Substitutions in a nanobody against a bacterial lipoyl-binding domain

The target is a bacterial lipoyl-binding domain-containing protein, or possibly one domain of it. Its site spans strands and loops, mixing hydrophobic side chains with many acidic ones. All structures and outcomes here are computed predictions, with no experimental measurements behind them.

Target sequence: MSVKVKSEVVGSVWKCECETGQTVGEGDVLFIIESMKMEIPVEATHAGTVSEVLVKEGESIAEGQLLAVVDPA

Starting nanobody: QVQLQESGGGLVQPGGSLRLSCAASGFTVSRSWMNWVRQAPGEGREWVSSILGNSGTTYYADSVKGRFTIARDNVKNTLYLLMDSLKSDDTAVYYCARMRGGAIGDISGVDSWGQGTQVTVSS

This is the structural model for those sequences.
Amino acid sequence: MSVKVKSEVVGSVWKCECETGQTVGEGDVLFIIESMKMEIPVEATHAGTVSEVLVKEGESIAEGQLLAVVDPA
Amino acid sequence: QVQLQESGGGLVQPGGSLRLSCAASGFTVSRSWMNWVRQAPGEGREWVSSILGNSGTTYYADSVKGRFTIARDNVKNTLYLLMDSLKSDDTAVYYCARMRGGAIGDISGVDSWGQGTQVTVSS
Repeated sequence: MSVKVKSEVVGSVWKCECETGQTVGEGDVLFIIESMKMEIPVEATHAGTVSEVLVKEGESIAEGQLLAVVDPA
Repeated sequence: QVQLQESGGGLVQPGGSLRLSCAASGFTVSRSWMNWVRQAPGEGREWVSSILGNSGTTYYADSVKGRFTIARDNVKNTLYLLMDSLKSDDTAVYYCARMRGGAIGDISGVDSWGQGTQVTVSS
């Protein structure tokens, strides 16, 4: 069962902190989103392997947009 | 389980320096959203600084910019706060915290707190 990592806010990708194939733990920072003068980290909810990264730094993103997929360990 | 233990606080004169440490277990500091938060007597908790992600991106409250440095030691899984040019207004209990959710500077998303270490800057 894959876990979808989505943004809860509209904004842009300030930092991408993960890459495809990376092993991540629960709570690891995957992205930092810039929204309305705030930086909002997006964290992994489950340990696993990042199977897809669907956005890049600087990309504008919508609320609910899929950023990455994590395959649980 | 997640555990955080602060140390390094003490009494210091204005203009002095201290280094706070936070030993962490149960998670990896170098990939986490780590924070220092302080609480002065009779006041609410105030966000001080964050370091997060593999990149080690850092953020500081305006009140401490240029005086405090957040750092970490990935081998020891330890967070630090290097405080220089201390002022009486810096007197507070300093907490190490891991955040989940929310924006940088917003402490409502803390999922784990340490017990705190007292910093006192004498006038």

Numbering is sequential along each chain, not by an antibody scheme. Every substitution is in the binder, and each mutant is made from and compared with the best design so far.

1. What do p.Arg31Glu and p.Ser32Ile do in CDR1? Arg31 packs against and forms a salt bridge with target Asp28, and its backbone hydrogen-bonds to that of target Val29. Ser32 only grazes target Gly27, Asp28 and Val29. The mutant ranks lower. It has no reliable pose, but glutamate may repel Asp28.

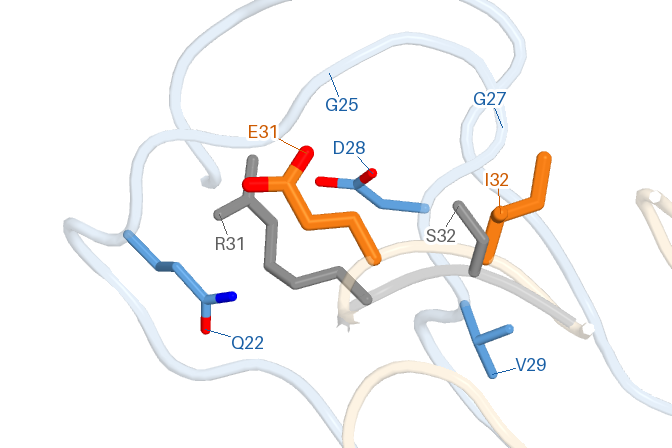
The site of p.Arg31Glu and p.Ser32Ile near target Asp28 and Val29, with old side chains gray, new ones orange and target residues blue. The close-ups each come from a single predicted structure, whose polar contacts are dashed; the text counts only contacts that most of the models share.

2. How do p.Arg31Leu, p.Trp33Ile and p.Ser55Lys fare together? In CDR1, Arg31 pairs with target Asp28 and Trp33 rests on target Pro41, while CDR2's Ser55 hydrogen-bonds to target Glu17. The combination is predicted to diminish binding. Its contacts are uncertain, and losing the salt bridge, aromatic ring or hydroxyl could each matter.

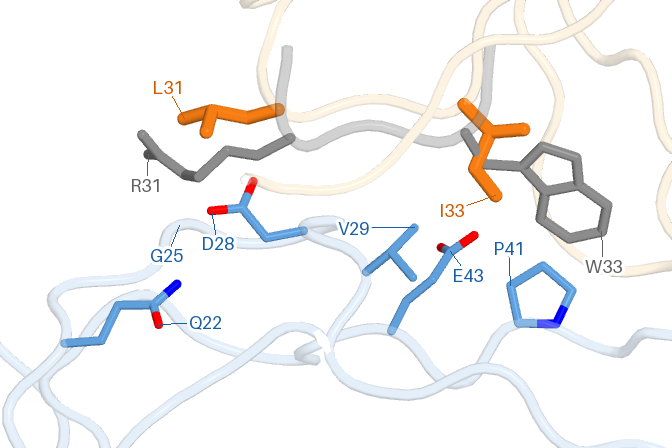
A view of p.Arg31Leu and p.Trp33Ile with target Asp28 and Pro41.

3. What follows from p.Gly53Asn in CDR2, where glycine lightly brushes target Glu17 and Val29? This mutant ranks lower and cannot be placed reliably. There may be little room for a side chain, or the loop may need glycine's backbone freedom.

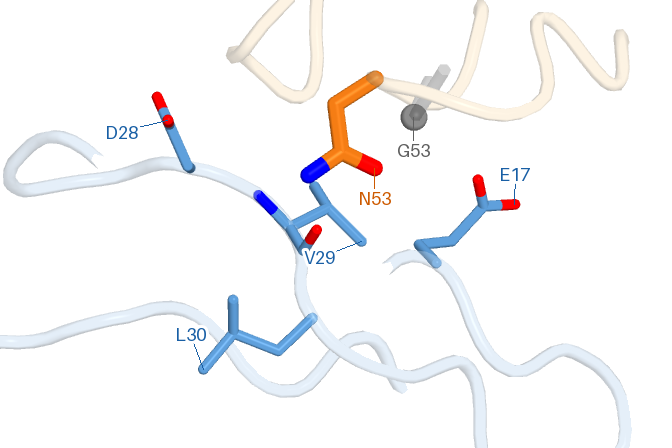
The p.Gly53Asn substitution beside target Glu17 and Val29.

4. What if p.Trp33Arg accompanies p.Met99Leu? Trp33 lies against target Pro41, and Met99 in CDR3 just reaches target Glu43. Predicted binding diminishes, with no dependable pose. Losing the ring against proline is a plausible cause, though the two effects cannot be separated.

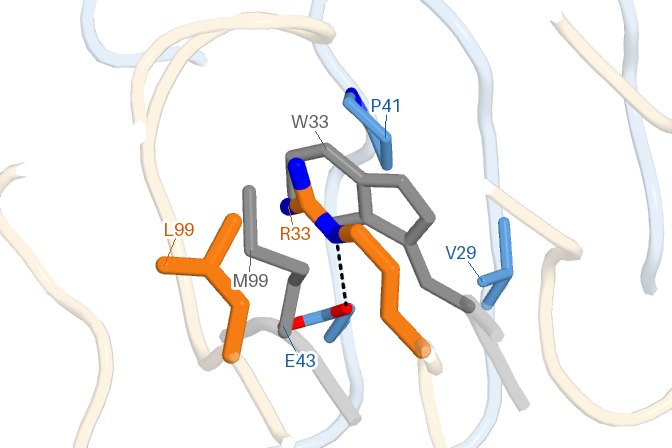
Both p.Trp33Arg and p.Met99Leu, with target Pro41 and Glu43.

5. How does p.Gly53Asp compare with the glycine skirting target Glu17 and Val29? It ranks lower. The geometry is unresolved, but aspartate may pose the same problem as asparagine, with charge repulsion near Glu17 besides.

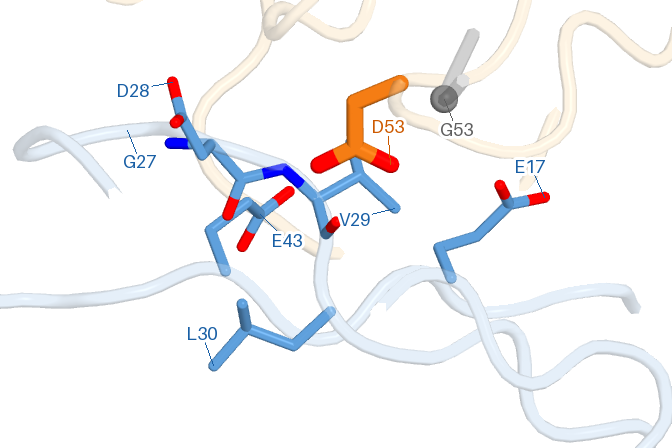
A close-up of p.Gly53Asp with target Glu17, Asp28 and Val29.

6. What happens when p.Trp33Asp alone replaces the ring on target Pro41? The substitution is predicted to diminish binding. No trustworthy pose emerges, but a short, charged side chain probably cannot replace a broad nonpolar face.

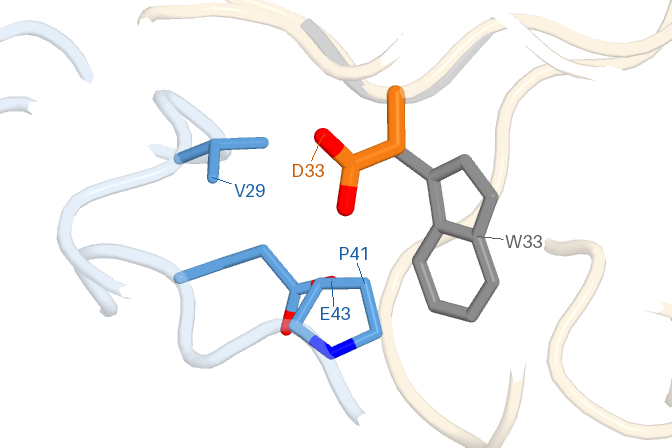
The p.Trp33Asp substitution near target Pro41 and Glu43.

7. How does CDR3 respond to p.Gly101Arg and p.Ile104Ala? The Gly101 backbone hydrogen-bonds to target Glu43, while Ile104 packs against target Glu39 and Pro41 and bonds backbone to backbone with Glu39. The pair ranks lower, and its placement is uncertain. Alanine may give up packing, or arginine may disturb the loop.

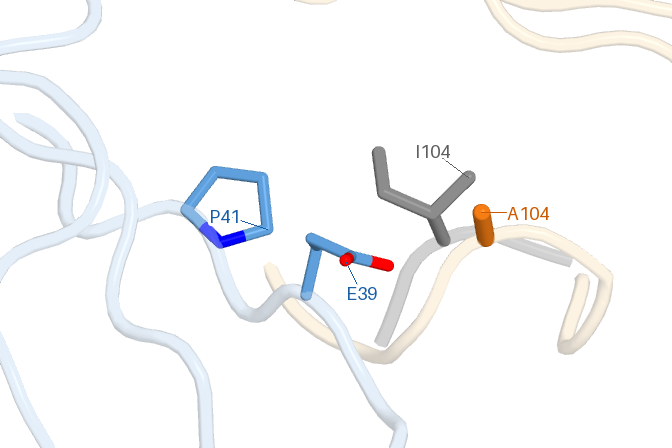
A view of p.Ile104Ala with target Glu39 and Pro41.

8. What does p.Ala103Pro do where CDR3 meets target Met38? The ranking stays about level. Proline also rests against Met38, apparently serving as well as alanine. The starting nanobody remains the best design so far.

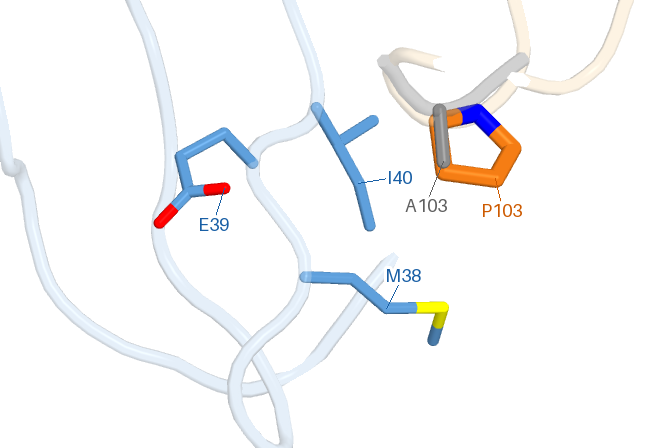
The p.Ala103Pro substitution beside target Met38.

9. What comes of p.Tyr59Arg in CDR2, where tyrosine leans on target Glu39? This mutant ranks higher and becomes the best design so far. Arg59 forms a salt bridge with Glu39 and packs against target Trp14, which binder Thr57 now also touches. Arginine likely suits both neighbors, offering charge to the acid and a long side chain to the ring.

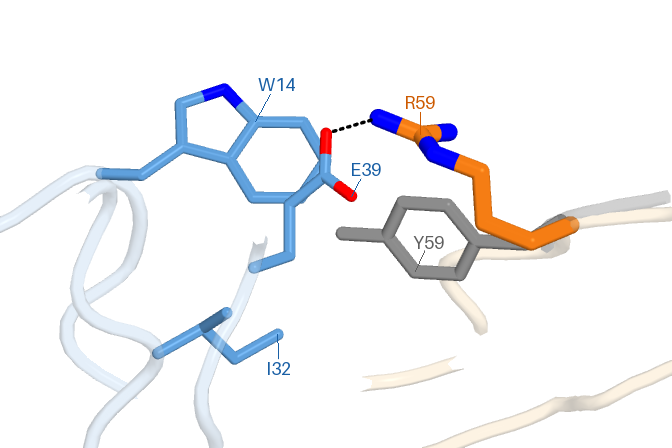
A close-up of p.Tyr59Arg with target Trp14 and Glu39.

10. With Arg59 in place, how does p.Gly53Phe fare at the glancing contact with target Glu17 and Val29? It ranks far lower and lacks a reliable pose. Polar, acidic and aromatic replacements have all lost ground, suggesting a constraint of space or backbone shape.

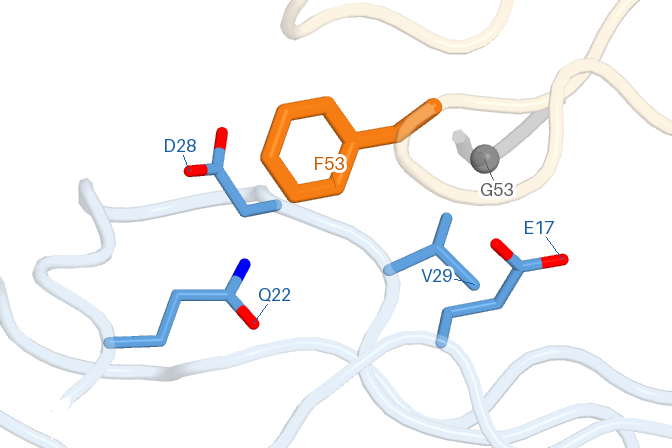
The p.Gly53Phe substitution near target Glu17 and Val29.

11. What does p.Ala103Pro do at the contact with target Met38, now alongside Arg59? Predicted binding is again essentially unchanged. Proline preserves the contact with no evident advantage, so alanine stays.

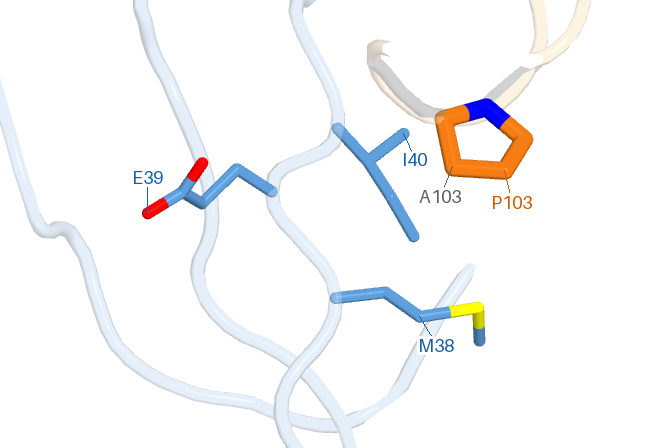
A view of p.Ala103Pro with target Met38, Glu39 and Ile40.

12. What results from p.Arg31His, p.Gly53Leu and p.Ala103Val? Arg31 pairs with target Asp28, Gly53 skims target Glu17 and Val29, and Ala103 touches target Met38. The set is predicted to diminish binding sharply, and its contacts are unclear. Earlier mutants make the loss of Gly53 a suspect, but no substitution is isolated here.

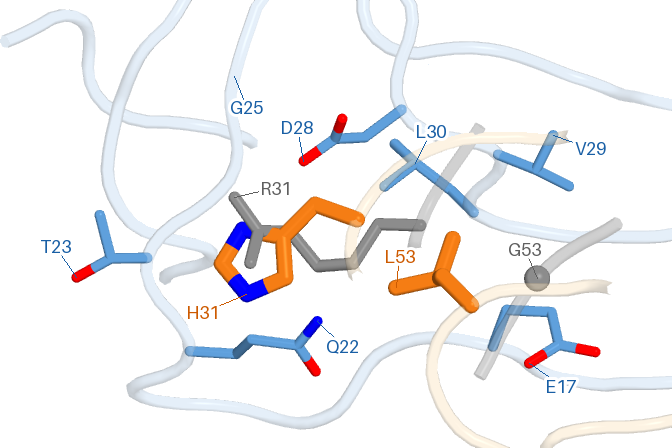
Both p.Arg31His and p.Gly53Leu, with target Glu17, Asp28 and Val29.

13. How do p.Ser32Asn, p.Arg59Asn and p.Arg100Lys act together? Ser32 grazes the target loop around Asp28, and Arg59 engages target Trp14 and Glu39. Arg100 in CDR3 forms a salt bridge with target Glu26, lies against target Gly27 and hydrogen-bonds to the backbone of target Ala44. The mutant ranks much lower, without a dependable pose. Asparagine removes a charge at 59 and lysine offers less hydrogen bonding at 100, either of which could contribute.

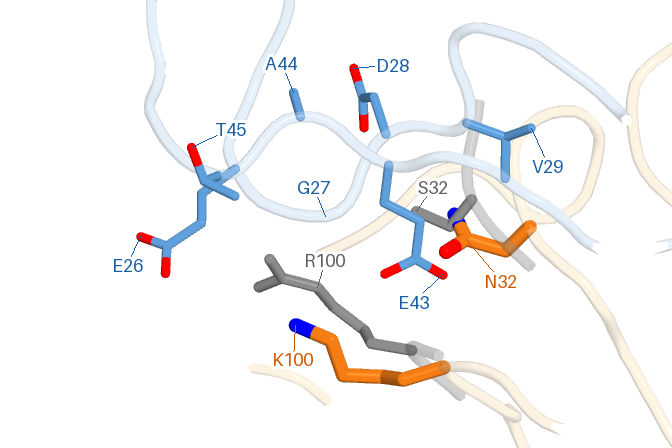
A close-up of p.Arg100Lys and p.Ser32Asn with target Glu26, Asp28 and Ala44.

14. What about p.Leu52Ile, p.Met99Glu and p.Ala103Pro? Leu52 in CDR2 sits against target Val29, Ile32 and Pro41, Met99 brushes target Glu43, and Ala103 meets target Met38. Predicted binding diminishes greatly, and the pose is uncertain. Since proline alone is neutral, the likelier causes are altered branching at 52 or a new acid near Glu43.

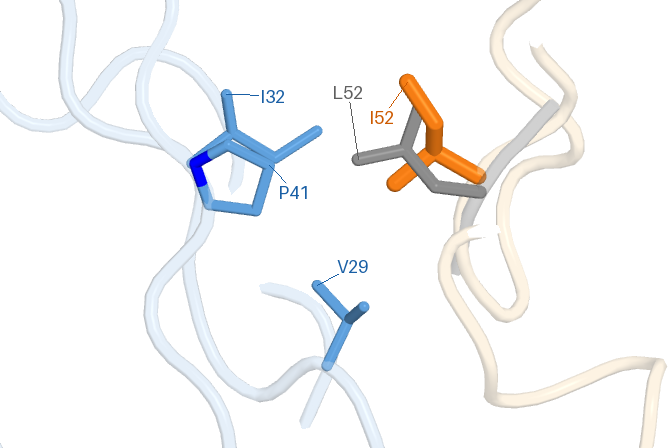
The p.Leu52Ile substitution among target Val29, Ile32 and Pro41.

15. What happens with p.Arg31Thr and p.Leu52Val, at the salt bridge to target Asp28 and the packing against target Val29, Ile32 and Pro41? The pair is predicted to boost binding, and both carry forward. Thr31 hydrogen-bonds to and packs against Asp28, keeping the backbone bond to Val29, while Val52 retains leucine's partners. Smaller side chains seem sufficient, but the contacts do not explain the gain or show which supplies it.

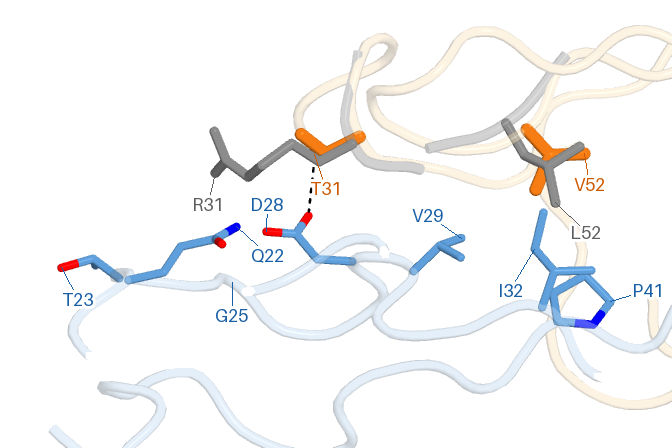
Both p.Arg31Thr and p.Leu52Val, with target Asp28, Val29, Ile32 and Pro41.

16. How does p.Ala103Val fare alone, where alanine touches target Met38? It ranks higher and is kept. Valine has the same partner, and its branched side chain may fit methionine better than alanine or proline does. It was therefore probably not the problem in mutant 12.

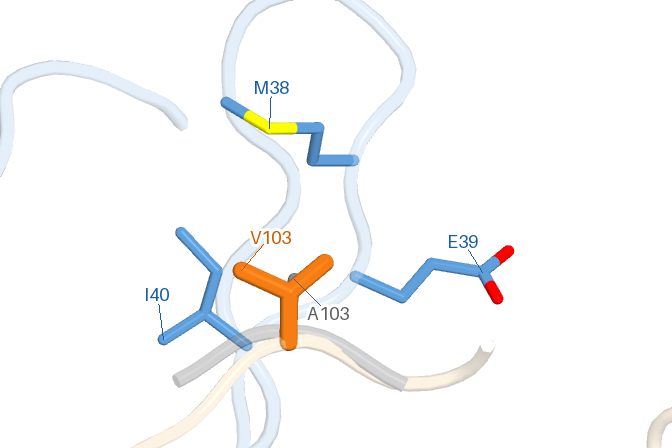
The p.Ala103Val substitution beside target Met38.

17. What do p.Thr31Arg and p.Trp33Phe bring, where threonine hydrogen-bonds to target Asp28 and tryptophan covers target Pro41? The mutant ranks lower and is set aside. Arg31 regains its salt bridge, Phe33 rests on Pro41, and binder Arg100 adds packing against target Glu26. These contacts leave the decline unexplained.

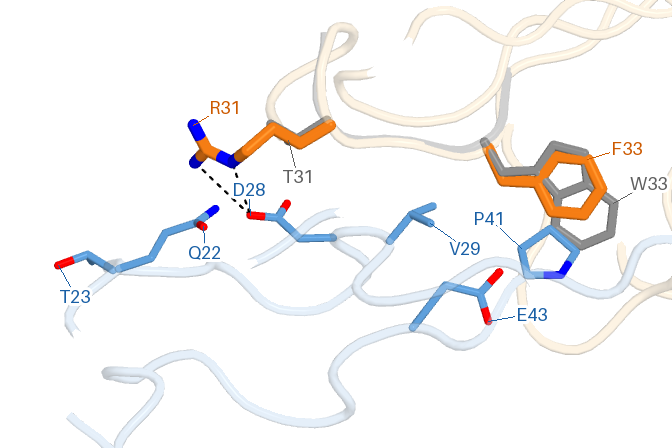
A view of p.Thr31Arg and p.Trp33Phe with target Asp28 and Pro41.

18. And if p.Thr31Arg and p.Trp33Phe come with p.Asp111Gly? Thr31 and Trp33 meet target Asp28 and Pro41, whereas Asp111 in CDR3 has no stable target contact. This mutant ranks higher, and all three are kept. Arg31 and Phe33 interact as in mutant 17. Binder Ile104 gains packing against target Ile32, while Val52 loses it with target Pro41 and Arg100 with target Glu43. Only p.Asp111Gly separates the two mutants, so it accounts for the difference, perhaps by reshaping CDR3 or reducing repulsion from an acidic target.

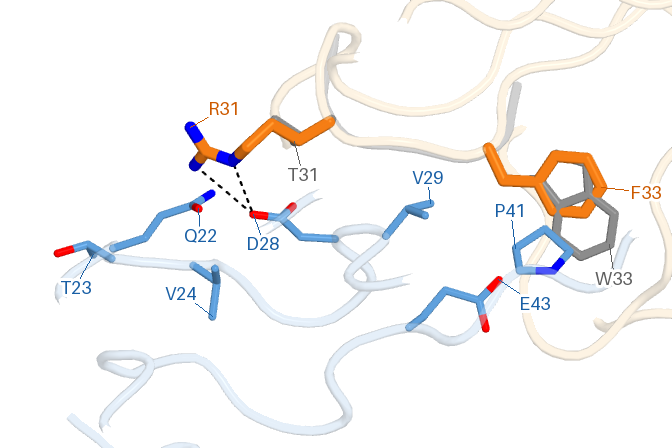
A view of p.Thr31Arg and p.Trp33Phe with target Asp28, Val29 and Pro41.

Mutant 18 is the best overall, ranking far higher than the start with a confidently predicted interface. It carries p.Trp33Phe, p.Leu52Val, p.Tyr59Arg, p.Ala103Val and p.Asp111Gly, with position 31 back at arginine.

Final nanobody: QVQLQESGGGLVQPGGSLRLSCAASGFTVSRSFMNWVRQAPGEGREWVSSIVGNSGTTRYADSVKGRFTIARDNVKNTLYLLMDSLKSDDTAVYYCARMRGGVIGDISGVGSWGQGTQVTVSS

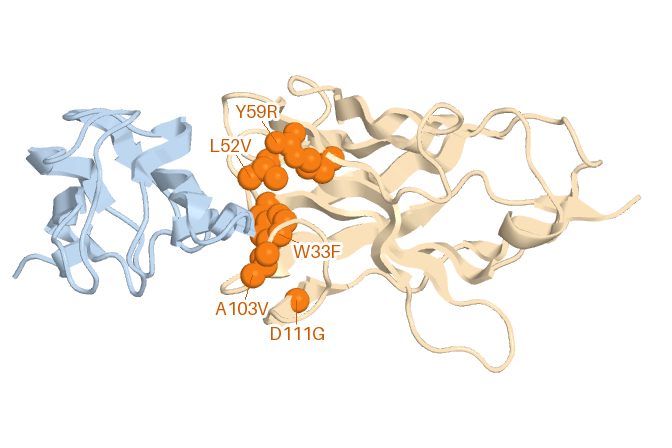
The final complex, with the target pale blue, the binder pale orange and side chains that differ from the start as orange spheres.

The predictions favor a binder that meets the target's acids with positive charges and hydrogen bonds. Arg59, against target Glu39 and Trp14, has the clearest support. Arg100 pairs with target Glu26, and either arginine or threonine at 31 serves target Asp28. Binder Asn54 and Ser55 hydrogen-bond to target Glu17, and the backbone at 31, 101 and 104 bonds to target Val29, Glu43 and Glu39, respectively.

For packing, the predictions favor an aromatic residue at 33 over target Pro41, Val52 and Ile104 around target Ile32, and Val103 against target Met38. They prefer glycine at 53 and, at least alongside Arg31 and Phe33, at 111. They argue against replacing Gly53 or removing the ring at 33 and, more tentatively, against shrinking Ile104 or placing new acids beside the target's own.